# A helical minibinder against ribosomal protein bL9

The target is bL9, a protein of the large ribosomal subunit, from Planctomycetota; the sequence may cover only one domain. Its binding site is a surface of β-strands and adjoining loops, met by two helices of a 78-residue minibinder.

Target sequence: MTTRKMRTPTFPRLPKGPNGGIQLMLIQNVEHLGKAGDVVEVKPGHANNYLLPEGLAIVATDHHKRMVDKHRAKLAEIEKQRLASLRQLADQLSKQSINVEANANDEGHLYGSVGATEIVSALKANGFTITSEQVRLEGVLKELGLYTVKIQLHQEVGTELKVWVVPTAAN

Starting binder: MSEREIRRLERLPRLYVRLFRRVARQVRESGNIEAAEEAMRQAAEQLKSPEARRVMLRALRRAMRELEREAERRARRR

Structure prediction before any mutation:
């Protein structure tokens, strides 16, 4: 019987969990076990006969833990950049005012109302893409005027927008 | 010029004067009148009709002068 031995660099002892199983890092989502990047403990048979040969996991070593940490750091940096972009948008919105045209009677009461949908449409016309859920109104606007409307761009990023409800010239 | 157009032109200036007076009082109390005046000017410039734009800008100047006079009257009462 001929067994081919591969020369490998020095590797640490296989990491073991509290129950004597083999600690693996998943490199793909495995149903009922975990997601890519999770460190799991499995029975040696499951590791050696399925997860490792099929390429679904690798032995969790310090090198692989460093790779996972590098990936997590990259994701955190992407999120940090996304939040920075949202804060820049919030600053731009706080310095803006937008007009929403509406029909009103002679006393300045609107025949209809102005709600989040109308504000979103006016923002889109001014080059800002905001969803109705991000517009926080405690009701609808029913009179001509200047309003300060809260815009919540993210759980951690909020701002205020000045909204003019003005008479329409098209009527 | 039709009667509909005449009524629109007459009604629109009154609505803008009402709007500007309401906002000018609100902003004077909160303290940043220059930013509010610029925002009102931007609103006027979005109007398509040059005549409506001119009327709205005149209404803005009138509202600002009235706000100034109200401030002077209050200062003398102190």
């Amino acid at each position: 019987m001929t067994t081919r031995k591969m020369r490998t660099p020095t590797f640490p002892r296989l990491p073991k969990g509290p129950n004597g199983g083999i600690q693996l890092m998943l490199i793909q989502n495995v149903e009922h076990l975990g997601k890519a990047g999770d460190v799991v403990e499995v029975k040696p048979g499951h590791a050696n006969n399925y997860l490792l040969p099929e390429g679904l996991a690798i032995v969790a070593t310090d090198h692989h833990k460093r790779m996972v940490d590098k990936h997590r750091a990259k994701l955190a940096e992407i999120e940090k950049q996304r939040l920075a972009s949202l804060r820049q948008l919030a600053d731009q919105l706080s310095k803006q005012s937008i007009n929403v045209e509406a029909n009103a009677n002679d006393e300045g009461h609107l025949y209809g109302s102005v709600g989040a949908t109308e504000i979103v449409s006016a923002l889109k016309a001014n080059g800002f893409t905001i969803t109705s859920e991000q517009v926080r109104l405690e009701g609808v606007l029913k009179e001509l005027g200047l309003y300060t409307v809260k815009i919540q761009l993210h759980q951690e990023v909020g701002t205020e927008l000045k909204v003019w409800v003005v008479p329409t010239a098209a009527n | 010029m039709s009667e509909r157009e005449i009524r629109r032109l007459e009604r629109l200036p009154r609505l803008y004067v009402r709007l500007f007076r309401r906002v000018a009082r609100q902003v004077r109390e909160s303290g940043n009148i220059e930013a509010a005046e610029e925002a009102m000017r931007q609103a006027a410039e979005q109007l398509k009709s040059p005549e409506a734009r001119r009327v709205m800008l005149r209404a803005l100047r009138r509202a600002m002068r009235e706000l100034e006079r109200e401030a002077e009257r209050r200062a003398r009462r102190r």

Binder helix 1 lies along target L144, V166 and P167, with arginines reaching the acidic D106 and E143. Helix 2 faces target W164 and N99. All structures and changes in binding described here are computed, and none has been checked by experiment. Each trial alters the current lead, the best design so far, and is compared with it.

## Helix 2 beside target N99

The first trial is Q46S, at a binder glutamine that rests against target N99 and hydrogen-bonds to it. Predicted binding is essentially unchanged, and the starting design stays. Serine keeps the hydrogen bond, which suggests that the longer side chain adds little. Elsewhere, binder R22 gains a hydrogen bond to the backbone of target E107.

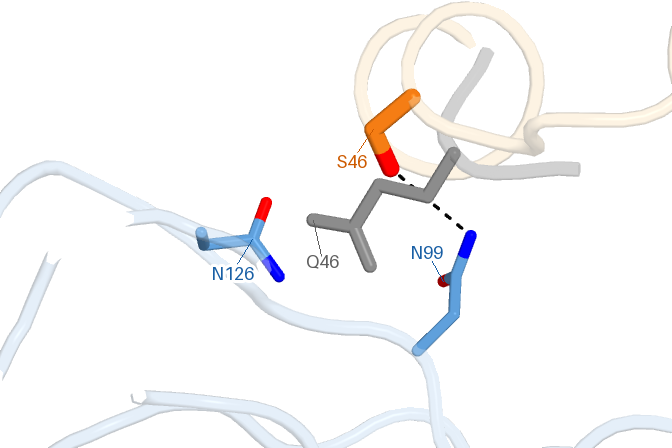
Q46S near target N99 and N126, with the old binder overlaid on the new pose, the old side chain gray, the new one orange and target residues blue. Dashes in these pictures mark polar contacts in a single prediction; some don't hold up in repeat predictions, and the text doesn't count them.

## Along helix 1

L12F enlarges a binder leucine that sits against target P167 and A169. The variant ranks worse and is dropped. Its placement on the target is uncertain, but a rigid ring may fit this loop less readily than leucine.

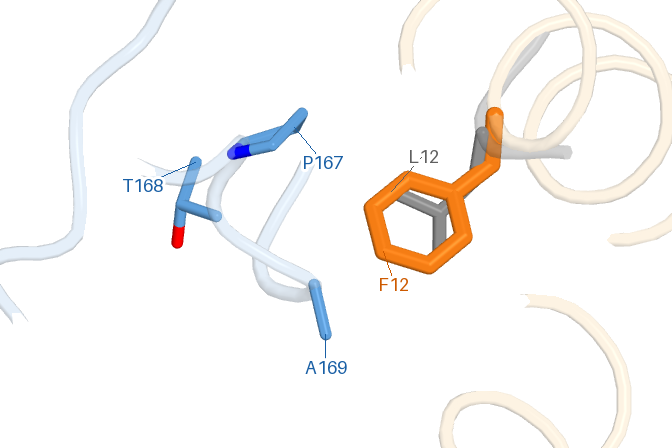
L12F beside target P167, T168 and A169.

Binder R22 forms a salt bridge with target E143 and a hydrogen bond to the backbone of L144. The mutation R22W is predicted to impair binding, so arginine stays. No reliable bound structure emerges. A likely cost is the lost charge, since tryptophan cannot form an ion pair with glutamate.

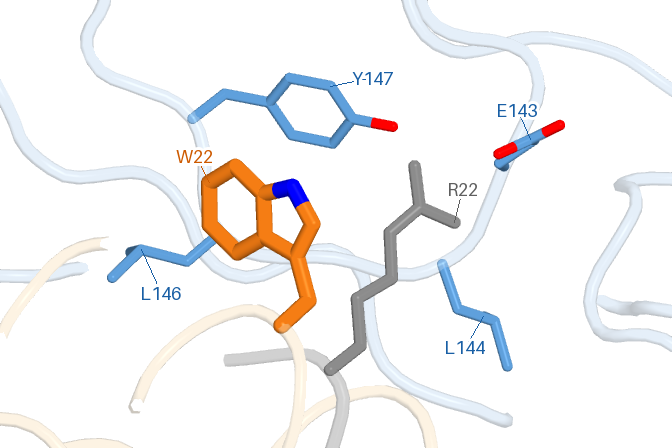
R22W overlaid on the earlier pose, near target E143, L144, L146 and Y147.

Q26W replaces a binder glutamine that only grazes target L146. It comes out behind in the prediction and is discarded. The modelled complex is too doubtful to show why, though a nearby leucine evidently does not guarantee a useful place for an aromatic ring.

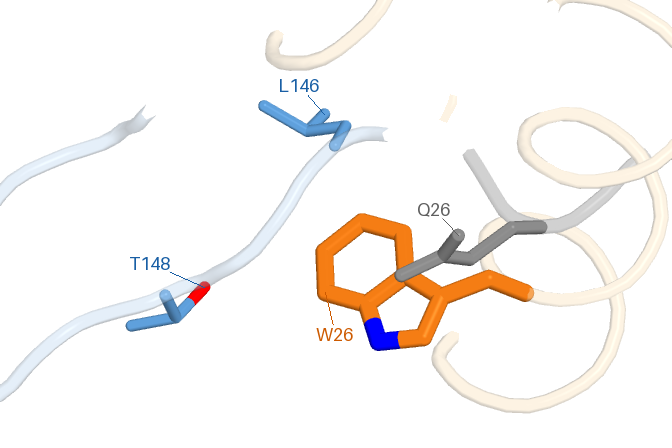
Q26W near target L146 and T148.

## The strand surface at target W164 and N99

M40R puts a charge where the binder's methionine lies against target W164. Predicted binding is weaker, and the mutation is left behind. The new contacts cannot be assigned with confidence; a long, charged side chain may be hard to accommodate and costly to strip of water here.

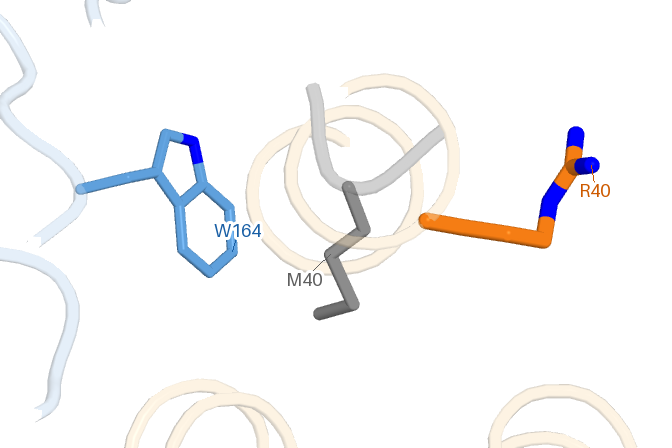
M40R overlaid on the earlier pose, beside target W164.

Q46H exchanges the binder glutamine that hydrogen-bonds to target N99 for histidine. This ranks worse than the starting design, which remains the current lead. With no dependable placement of the binder, contacts offer no explanation.

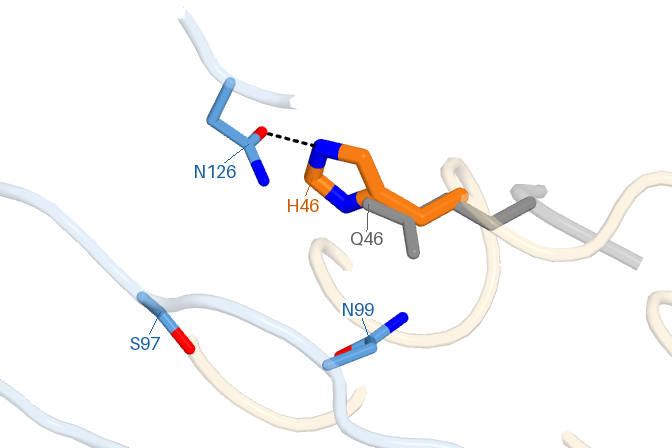
Q46H near target S97, N99 and N126.

A39S adds a hydroxyl to a binder alanine in contact with target W164. The variant comes out ahead in the prediction and becomes the current lead. Serine hydrogen-bonds to W164, and binder F20 now meets the same residue. Tryptophan offers a polar NH as well as a broad nonpolar face, so a small polar partner among hydrophobic neighbours plausibly suits it.

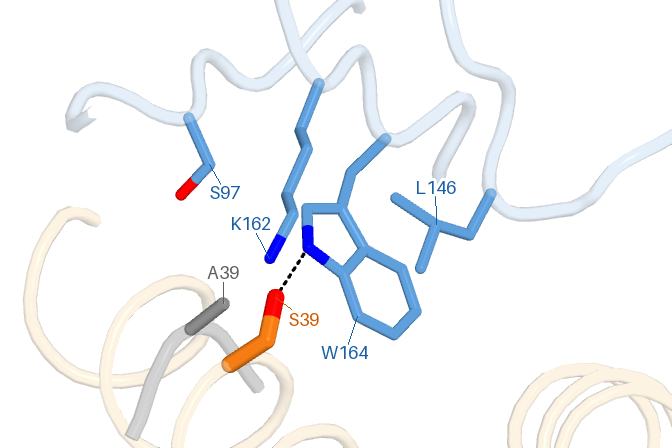
A39S among target S97, L146, K162 and W164.

Binder L19 covers a patch formed by target L144, G145, W164 and V166. L19M is predicted to improve binding and is carried forward with A39S. Methionine touches the same residues, and its flexible, unbranched chain may follow their contour better. Binder R18 also gains a salt bridge to target E107, so the benefit need not be entirely local.

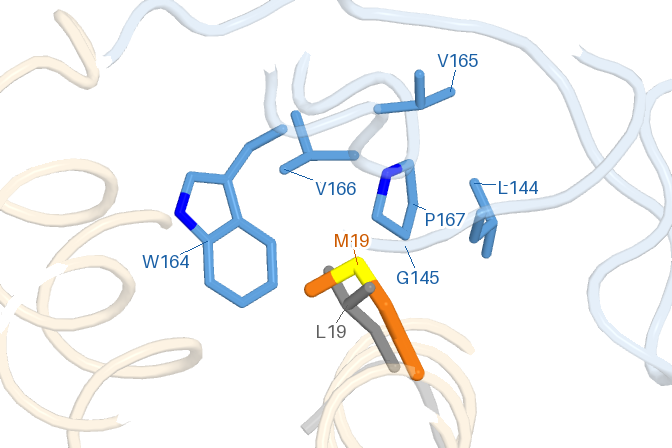
L19M with target L144, G145, W164 and V166.

In the current lead, binder Q46 hydrogen-bonds to the backbone of target S97. With Q46W, predicted binding is far weaker, and glutamine is retained. The variant finds no trustworthy bound arrangement. The large indole probably exceeds the room available beside this polar stretch of strand.

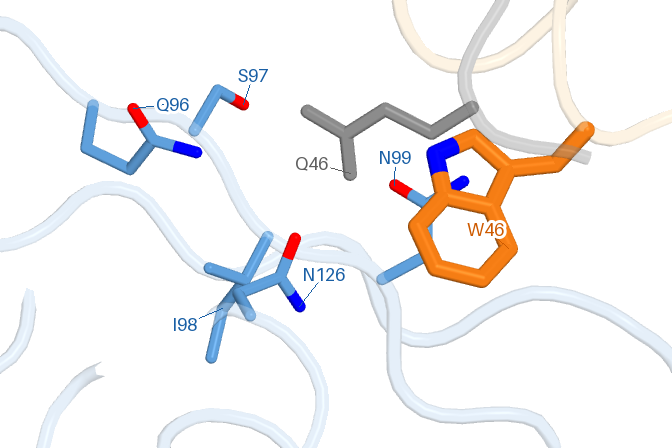
Q46W near target Q96, S97, I98, N99 and N126.

Q46H is now tried alongside S39 and M19, replacing the glutamine bonded to the backbone of target S97. It ranks about level with the current lead and is not adopted. Histidine only brushes target N99, and binder S39 loses its packing against target W164. Set beside the earlier histidine trial, this suggests that a mutation's effect depends on the surrounding interface.

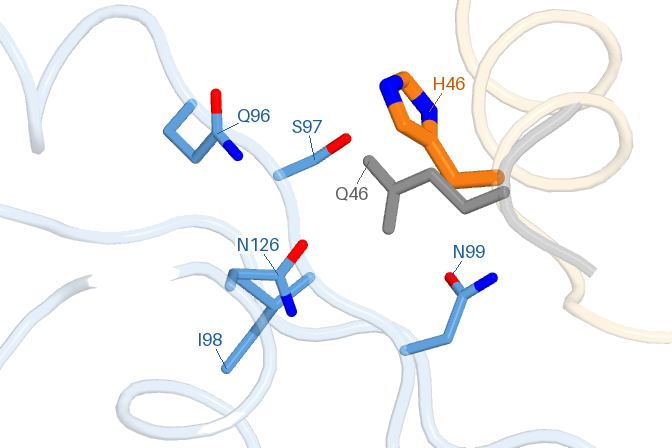
Q46H beside target S97, I98 and N99.

## The acidic loop at target D106 and E107

R18N shortens a binder arginine that hydrogen-bonds to the backbone of target D106 and lies against E107, forming a salt bridge. The prediction shows no appreciable change, and the current lead stands. Asparagine scarcely reaches D106, while binder L15 loses contact with target L144. The arginine's interactions may be worth little on balance because water competes for these polar groups.

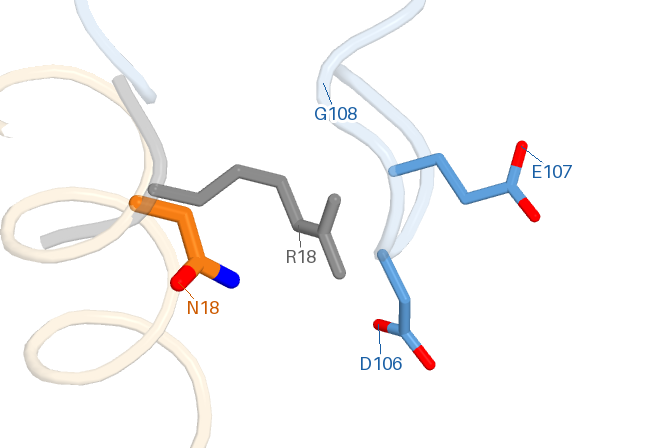
R18N beside target D106, E107 and G108.

## Helix 2 and the loop that follows it

A36L extends a binder alanine lying just within reach of target W164. Predicted binding stays about the same, so alanine is kept. Leucine settles against W164, but binder S39 loses its packing there, and the changes may cancel.

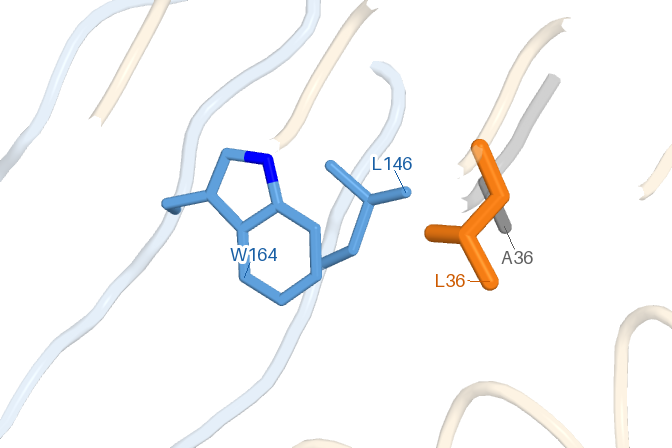
A36L near target L146 and W164.

A36F places an aromatic ring at the same marginal contact with target W164. The variant ranks roughly even and is set aside. Phenylalanine contacts W164, binder Y16 meets target V166, and binder S39 and Q42 hydrogen-bond to target S97, the latter through the target's backbone. S39 again loses its packing with W164, suggesting that bulk at position 36 trades some contacts for others.

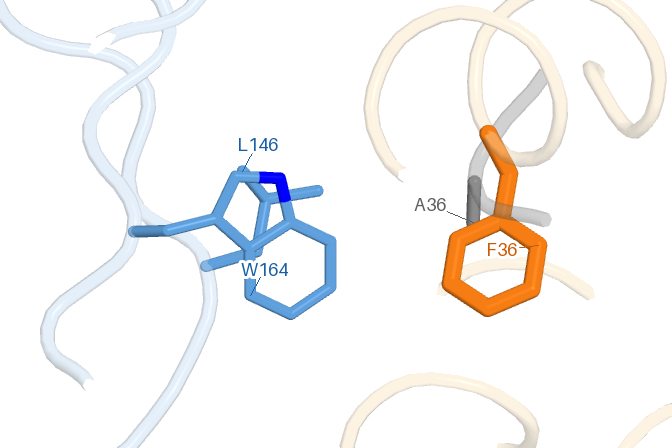
A36F near target L146 and W164.

Binder L47, in the loop after helix 2, makes only glancing contact with target N99 and E101. L47T leaves predicted binding much as it was and is not carried forward. Threonine skims N99, and binder Y16 gains a hydrogen bond to the backbone of target P167. Possibly offsetting this, binder L12 and S39 lose their packing with target P167 and W164 respectively, and binder R18 loses its salt bridge to target E107.

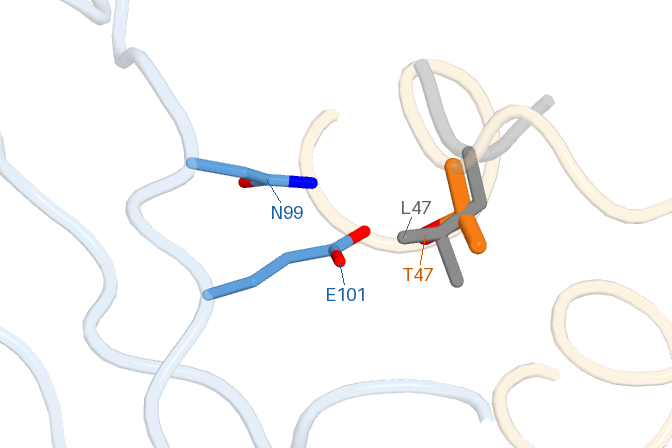
L47T near target N99 and E101.

M40A trims the binder methionine lying against target W164 to a methyl side chain. Predicted binding is far stronger, and the mutation joins A39S and L19M in the current lead. Alanine still touches W164, binder Y16 gains contact with target V166, and binder S39 hydrogen-bonds to target S97. Those added contacts also appear with A36F, without benefit, so they are unlikely to explain the gain alone. Removing bulk may let helix 2 sit more comfortably on the tryptophan, which would also fit the poorer result with arginine.

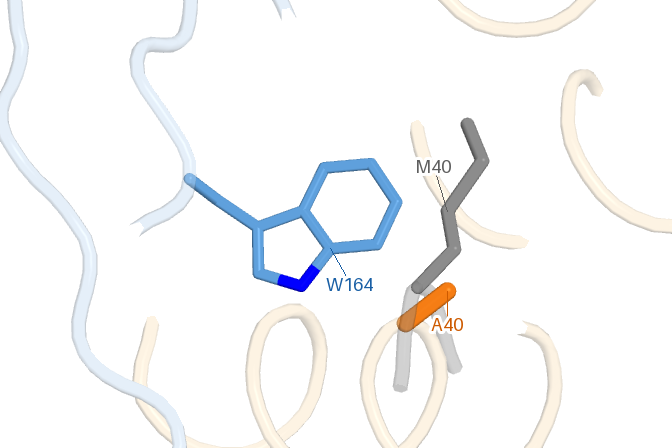
M40A beside target W164.

Binder L47 now rests against target N99, and L47Q replaces it with a polar amide. The variant ranks worse, so leucine stays. Glutamine makes only faint contact with target N99, E101 and V166, and binder Y16 loses its contact with V166. Binder Q46 gains contact with N99 and a hydrogen bond to its backbone, apparently too little to repay the lost packing.

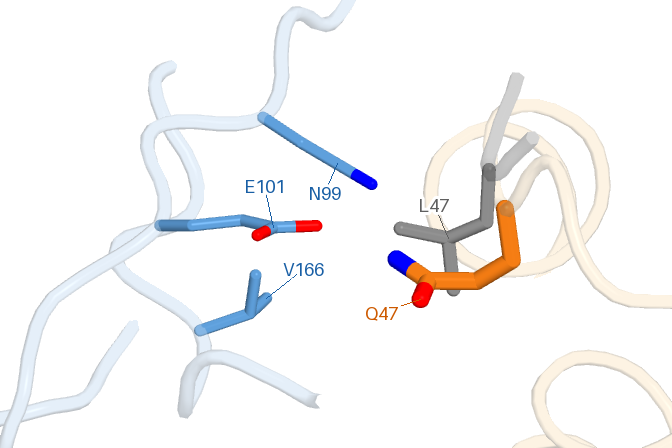
L47Q near target N99, E101 and V166.

## The interface as a whole

The best design combines L19M+A39S+M40A. It ranks far better than the starting binder, and its interface is predicted with confidence.

Final binder: MSEREIRRLERLPRLYVRMFRRVARQVRESGNIEAAEESARQAAEQLKSPEARRVMLRALRRAMRELEREAERRARRR

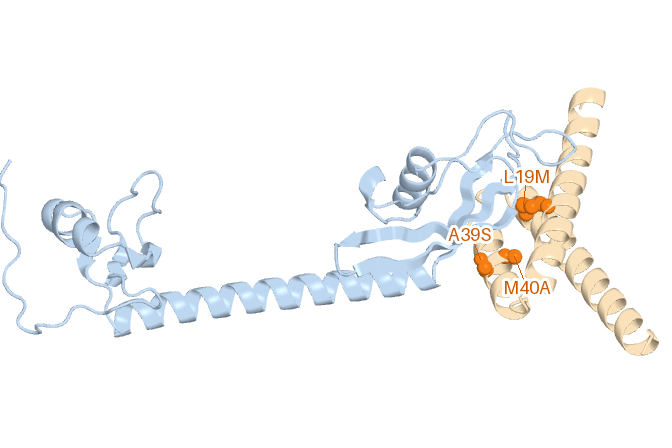
The final complex, with the target pale blue, the binder pale orange and the side chains of L19M+A39S+M40A as orange spheres.

The predictions favor a close fit around target W164. On binder helix 2, that means small residues: alanine at position 40, which gives the largest predicted gain, and serine at 39, which hydrogen-bonds to target W164 and S97. From helix 1, a flexible methionine at 19 joins F20 and V23 as nonpolar cover for the tryptophan.

Farther along the site, binder L12, L15 and Y16 gather around target P167, while binder R11 and R22 pair with target D106 and E143. Of these positions, only 12 and 22 are tested, and the predictions prefer the original leucine and arginine. Leucine at binder position 47 suits target N99 better than glutamine does in the final design, whereas the charge at binder position 18 appears dispensable.

The predictions disfavor large aromatic replacements at binder positions 12, 22, 26 and especially 46, as well as arginine at 40, and extra bulk at 36 earns nothing. They favor small side chains where helix 2 crosses the target's tryptophan, with adaptable hydrophobic packing beside them.